Side-chain replacements in a minibinder against a Methanosphaera GIY-YIG domain-containing protein

The target is a GIY-YIG domain-containing protein from Methanosphaera.

Target sequence: MNYTDSDTIDLIKGTHISHELYKDIQFIHDRSTNFYQVICTKHDNTQCNLYIGYDGSTARRTYNRIIASADEEL

Starting binder sequence: MSLMEQFDALNDQANSAMAEAKRTVRRVKRLEAQGPMTPELMMNMARIRRLDRRLKSLMAQLRAVIAEMEAQ

This is the structural model for those sequences.
């Protein structure tokens, strides 16, 4: 049985994107564990990670790299 | 194994390592709140360090696969 603590999850950034592989991207921070994640949703609606770890700067660079490689429509 | 299959496999491993790391961090916080340093607390703190190194390794591999995919 999974125990969730979603009220400690901060969405730092997130947007829909035009990308060959992904339809959206999220940058989140779990305050309870200090993990950062960069999560994408693929076009088949499955999710994948581009970053998991404790280094927020690396997570942010990862997010920004994908944004730069996509057609940016805000 | 194709690049997409490598990407998916690395993601599965990363999700598993992250789930274990989150459980271990929560256990450490609970053990710290209960009182003095114990062998169990020390073991779980060491486990967090090992999981962090594994996650760093998995992310480096994932970045390499992504770079290869982008080059094609």
């Amino acid at each position: 049985m999974n125990y969730t603590d979603s009220d400690t999850i901060d969405l730092i950034k997130g947007t829909h994107i035009s990308h060959e592989l992904y339809k959206d991207i999220q940058f989140i921070h779990d305050r309870s564990t200090n993990f950062y994640q960069v999560i994408c949703t693929k076009h088949d609606n499955t999710q994948c990670n581009l970053y998991i770890g404790y280094d927020g700067s690396t997570a942010r660079r990862t997010y920004n790299r994908i944004i730069a490689s996509a057609d940016e429509e805000l | 194994m194709s690049l997409m299959e490598q990407f998916d496999a690395l993601n599965d491993q990363a999700n598993s390592a992250m789930a274990e790391a989150k459980r271990t961090v929560r256990r450490v916080k609970r053990l710290e709140a209960q009182g003095p340093m114990t062998p169990e607390l020390m073991m779980n703190m060491a486990r967090i360090r090992r999981l962090d190194r594994r996650l760093k390794s998995l992310m480096a591999q994932l970045r390499a696969v992504i770079a290869e995919m982008e080059a094609q």

All structures are modelled, and their effects on binding are computed rather than measured.

1. With p.Asn15Ile and p.Lys22Thr in helix 1, computed binding goes down against the starting binder, which remains the reference (the best design so far). Binder Asn15 originally hydrogen-bonds to target Asn49, while Lys22 forms a salt bridge with target Asp30 and lies against Thr33 and Phe35. The variant cannot be placed reliably, so its contacts are unknown.

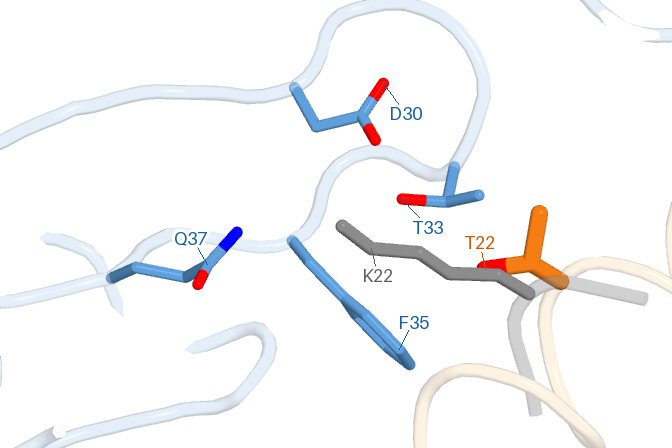
Replacement p.Lys22Thr, with the old side chain gray, the new one orange, and target Asp30, Thr33, Phe35 and Gln37 blue. These views use one predicted model apiece and draw its polar contacts as dashes; the text follows the consensus of the predictions, so the two can differ.

2. The replacement p.Met18His is predicted to stabilize the complex greatly and enters the reference. Both side chains rest on target strand residues Phe35, Gln37 and Ile52, and binder Lys22 loses its salt bridge. These contacts do not explain the gain, although a compact polar ring may suit this partly polar patch.

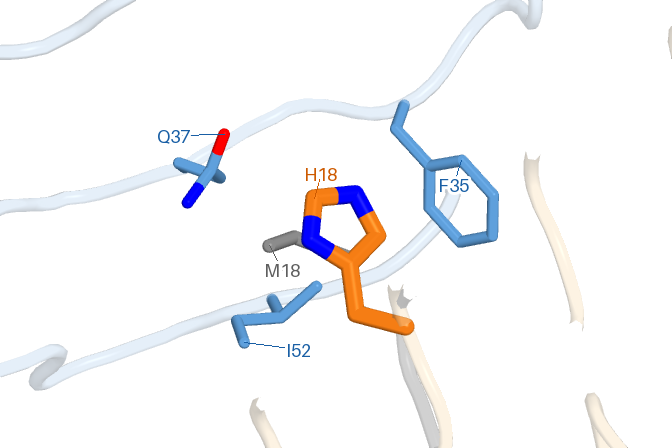
Replacement p.Met18His beside target Phe35, Gln37 and Ile52.

3. Together, p.Leu62Val and p.Arg63His in helix 2 are expected to enhance affinity, and both are kept. Val62 gives up leucine's packing on target Leu50 and only grazes Asn49. Where Arg63 has no steady partner, His63 hydrogen-bonds to the target's Leu50 backbone and Arg65. These bonds may outweigh the lost packing and a lost hydrogen bond from binder Asn11 to target Asn49, but neither replacement is tested alone.

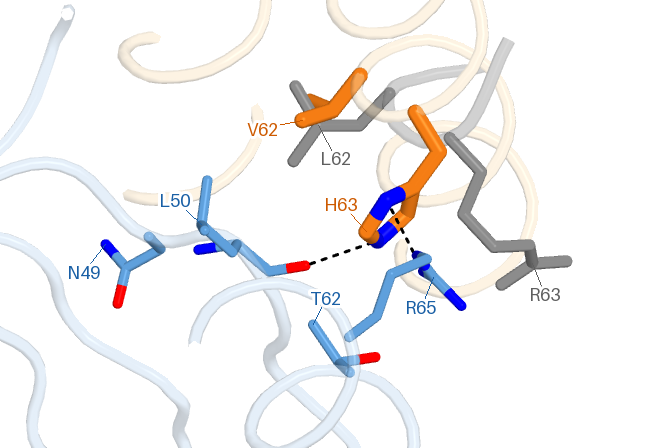
Replacements p.Leu62Val and p.Arg63His near target Asn49, Leu50, Thr62 and Arg65.

4. Introducing p.Met69Phe is expected to hurt, so the reference stands. Methionine, late in helix 2, only brushes target loop residue Leu21, whereas phenylalanine packs against it. The closer contact does not account for the decline.

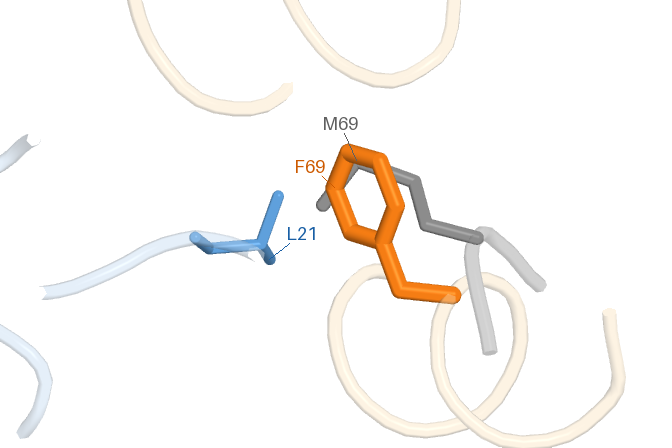
Replacement p.Met69Phe beside target Leu21.

5. With p.Ile66Glu, computed binding goes up, giving a new reference. The helix 2 isoleucine scarcely reaches target Tyr22 and Leu50. Glutamate packs against and hydrogen-bonds to Tyr22 and forms a salt bridge with target Arg65, suggesting that this site suits a polar group. Binder Met4 and Met59 also gain packing on target Lys42 and Leu50, respectively.

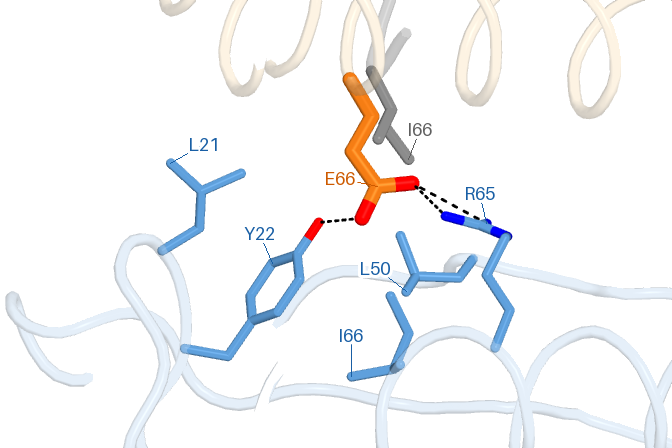
Replacement p.Ile66Glu among target Tyr22, Leu50 and Arg65.

6. The pair p.His18Leu and p.Glu66Met is predicted to destabilize the complex severely and is dropped. Leu18 keeps target Phe35 and Ile52 but loses Gln37, while Met66 trades the polar bonds to target Tyr22 and Arg65 for packing on Leu50. Binder Met4, Lys22 and Ile48 also lose packing. Removing polarity at either replaced site could contribute.

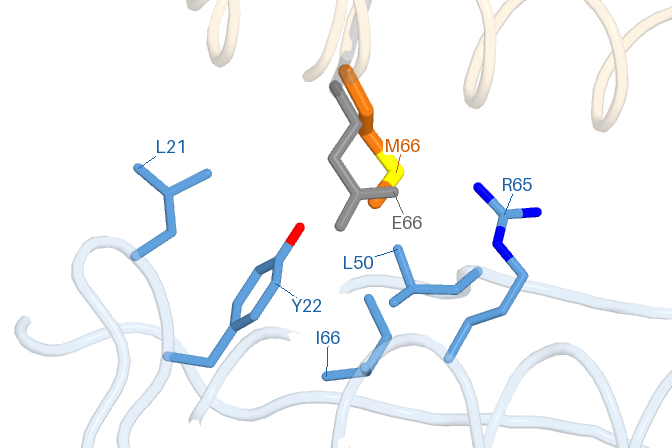
Replacement p.Glu66Met among target Tyr22, Leu50 and Arg65.

7. Combining p.Phe7Val with p.His18Tyr is expected to reduce affinity sharply, and neither is kept. In helix 1, Phe7 covers target Cys48 and Leu50, whereas the smaller valine hardly reaches Cys48. Tyr18 retains histidine's packing and adds a hydrogen bond to target Thr33. Lost hydrophobic cover is a plausible cause, although the larger ring at position 18 may also carry a cost.

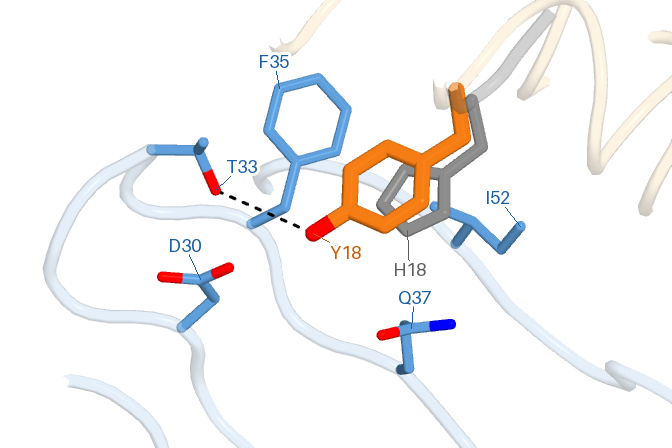
Replacement p.His18Tyr near target Thr33, Phe35, Gln37 and Ile52.

8. For p.Asn15Gln with p.Glu66Trp, computed binding goes down steeply, leaving the reference in place. Gln15 lacks asparagine's hydrogen bond to target Asn49 and finds no lasting partner. Trp66 lies on the target's Leu50 and Ile66 instead of bonding to Tyr22 and Arg65. The added hydrophobic contact apparently fails to compensate.

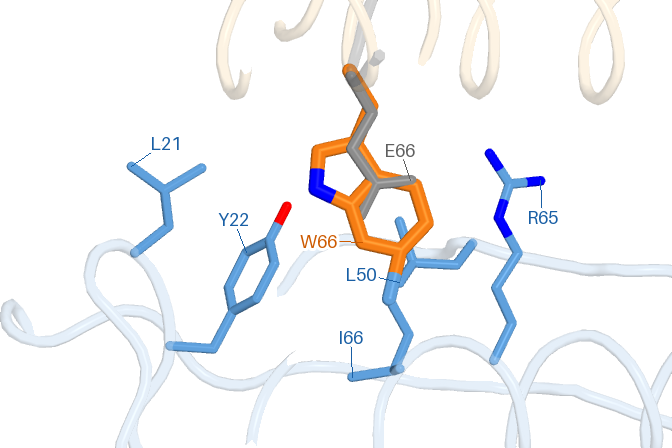
Replacement p.Glu66Trp with target Tyr22, Leu50, Arg65 and Ile66.

9. The charge reversals p.Lys29Glu and p.Glu70Lys leave computed binding about the same and are not adopted. Binder position 29 loses its hydrogen bond to the backbone of target Ser32. Position 70, previously in only glancing contact, gains one to target Ser69. The changes may cancel, or both may matter little.

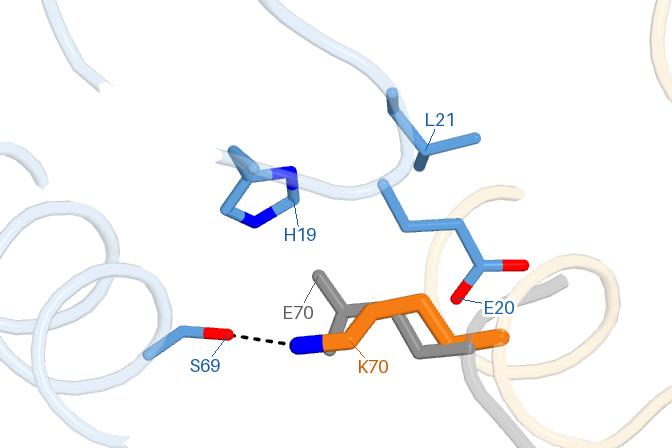
Replacement p.Glu70Lys near target His19, Glu20, Leu21 and Ser69.

10. Pairing p.Met59Val with p.Met69Phe is expected to hurt considerably, and the design is set aside. Position 59 still contacts target Leu50 and Tyr51, and position 69 still contacts target Leu21. Binder Phe7, however, shifts from target Leu50 to Tyr22 and Lys42. That shift or valine's low helix propensity may add to the penalty seen for Phe69 in design 4.

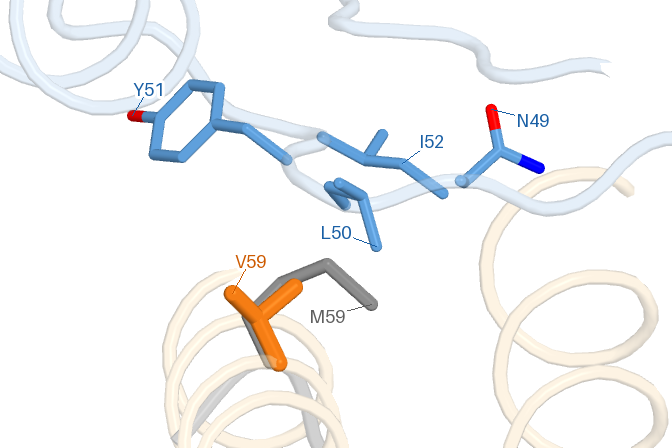
Replacement p.Met59Val beside target Asn49, Leu50, Tyr51 and Ile52.

11. Jointly, p.Phe7His and p.Lys22Thr are predicted to destabilize the complex greatly, so the reference holds. His7 keeps target Cys48 and hydrogen-bonds to Tyr22 and Lys42, but leaves Leu50. The short Thr22 only skims target Thr33 and Phe35, where lysine packs. The new polar bonds seem a poor exchange for the lost nonpolar contact.

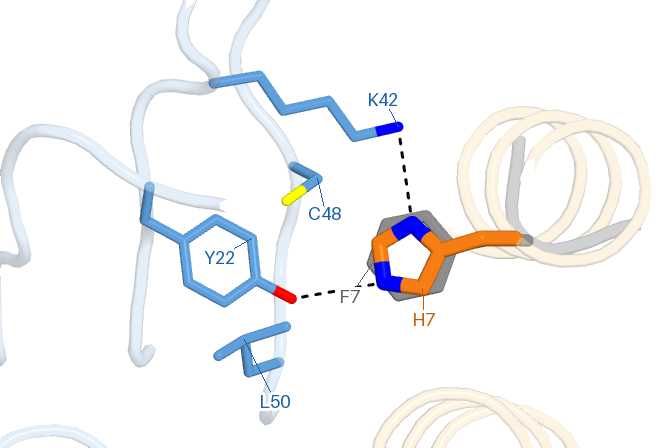
Replacement p.Phe7His among target Tyr22, Lys42, Cys48 and Leu50.

12. With p.Lys29Asn and p.Glu66Trp, computed binding goes far down, and both are discarded. Asn29 loses the hydrogen bond to the target Ser32 backbone. Trp66 exchanges glutamate's polar bonds for packing on target Leu50, Arg65 and Ile66, while binder Glu70 takes up a salt bridge with Arg65. The parallel with design 8 points to tryptophan, without isolating it.

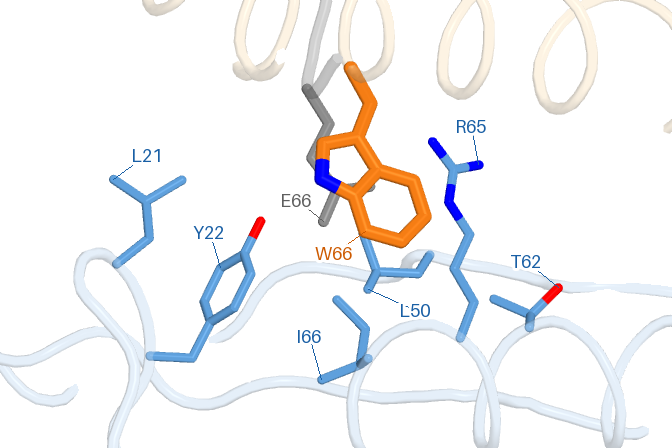
Replacement p.Glu66Trp near target Tyr22, Leu50, Thr62, Arg65 and Ile66.

13. On its own, p.Lys29His is expected to leave affinity essentially unchanged, and lysine stays. Histidine only grazes target Ser32, so lysine's hydrogen bond to that loop backbone appears dispensable.

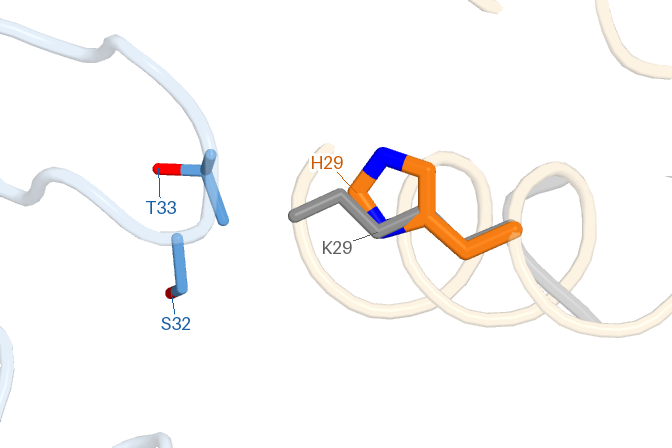
Replacement p.Lys29His beside target Ser32 and Thr33.

14. The helix 2 replacements p.Ile48Ser and p.Glu66Ser are expected to help, and both join the reference. Ser48 largely withdraws from target Tyr54, and Ser66 gives up glutamate's bonds, merely brushing target Tyr22, Leu50 and Arg65. Binder Glu70 now pairs with target Arg65, and binder Met59 moves from target Leu50 to Ile52. Both shifts also occur in design 12, so they cannot alone explain the gain. A small polar residue at position 66 may be easier to accommodate.

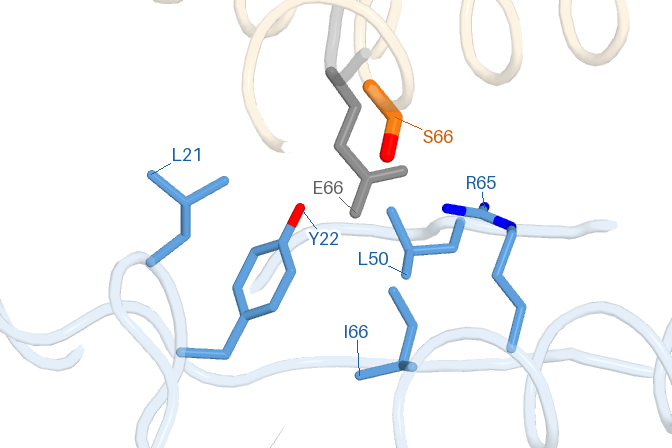
Replacement p.Glu66Ser among target Tyr22, Leu50 and Arg65.

15. Computed binding holds about level with p.Arg26Met, which is not retained. The helix 1 arginine scarcely meets target Thr33, whereas methionine rests on Ser32. Extra packing at this part of the target loop seems to add little.

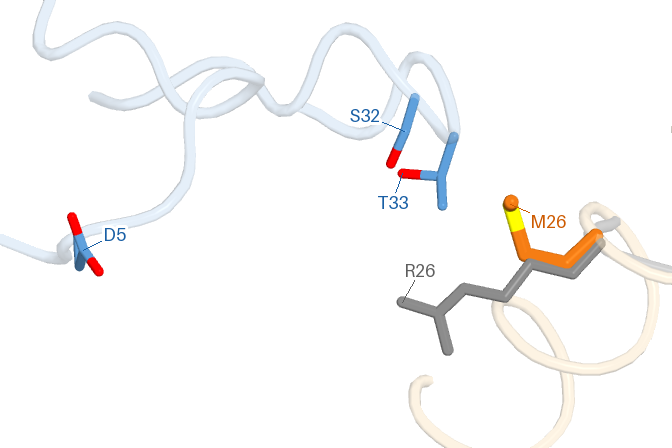
Replacement p.Arg26Met near target Asp5, Ser32 and Thr33.

16. The replacement p.Asn15Thr is predicted to leave the complex about as stable, and the reference is unchanged. Threonine stays near target Asn49 without asparagine's hydrogen bond. Loss of that bond is therefore unlikely to explain designs 1 and 8 by itself.

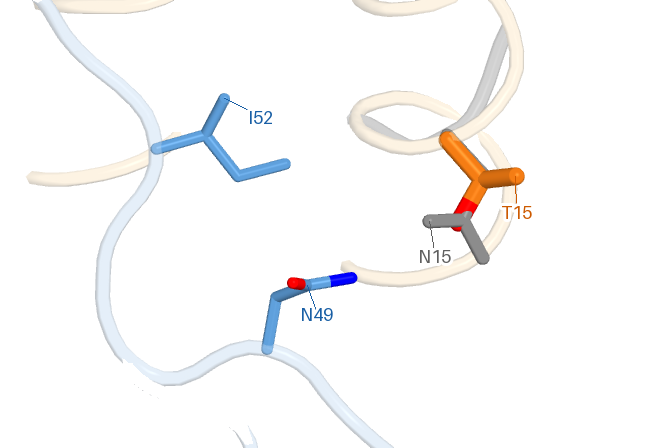
Replacement p.Asn15Thr beside target Asn49 and Ile52.

Design 14 is the best overall, with a confidently modelled interface and far better computed binding than the start. Relative to the starting binder, it carries p.Met18His, p.Ile48Ser, p.Leu62Val, p.Arg63His and p.Ile66Ser.

Final binder sequence: MSLMEQFDALNDQANSAHAEAKRTVRRVKRLEAQGPMTPELMMNMARSRRLDRRLKSLMAQVHAVSAEMEAQ

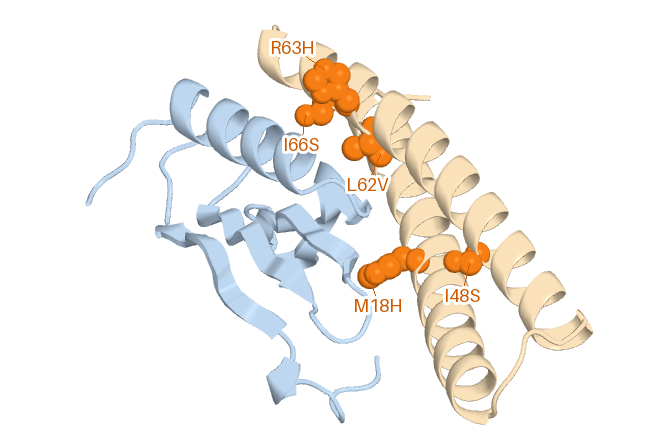
The final complex, with the target pale blue, the binder pale orange and side chains that differ from the start as orange spheres.

The predictions favor a binder that covers the target's hydrophobic strand residues and places polar groups beside them. The clearest preference is histidine at binder position 18, against target Phe35, Gln37 and Ile52. Paired replacements also support a large nonpolar Phe7 over target Cys48 and Leu50, a long Lys22 along target Thr33 and Phe35, and a flexible Met59 on target Tyr51 and Ile52. Binder Asp8, Asn11 and Leu55 supply a salt bridge, a hydrogen bond to the target backbone and hydrophobic packing, respectively, but are never varied.

Near target Tyr22 and Arg65, the predictions favor polar binder residues: His63 (introduced with Val62) and glutamate or serine at position 66, with Glu70 supplying the salt bridge in the serine design. Binder positions 15, 26 and 29 tolerate the single replacements tried. The predictions disfavor phenylalanine at position 69 and, mostly on paired evidence, bulky hydrophobic residues at 66, leucine or tyrosine at 18, and smaller side chains at 7, 22 and 59.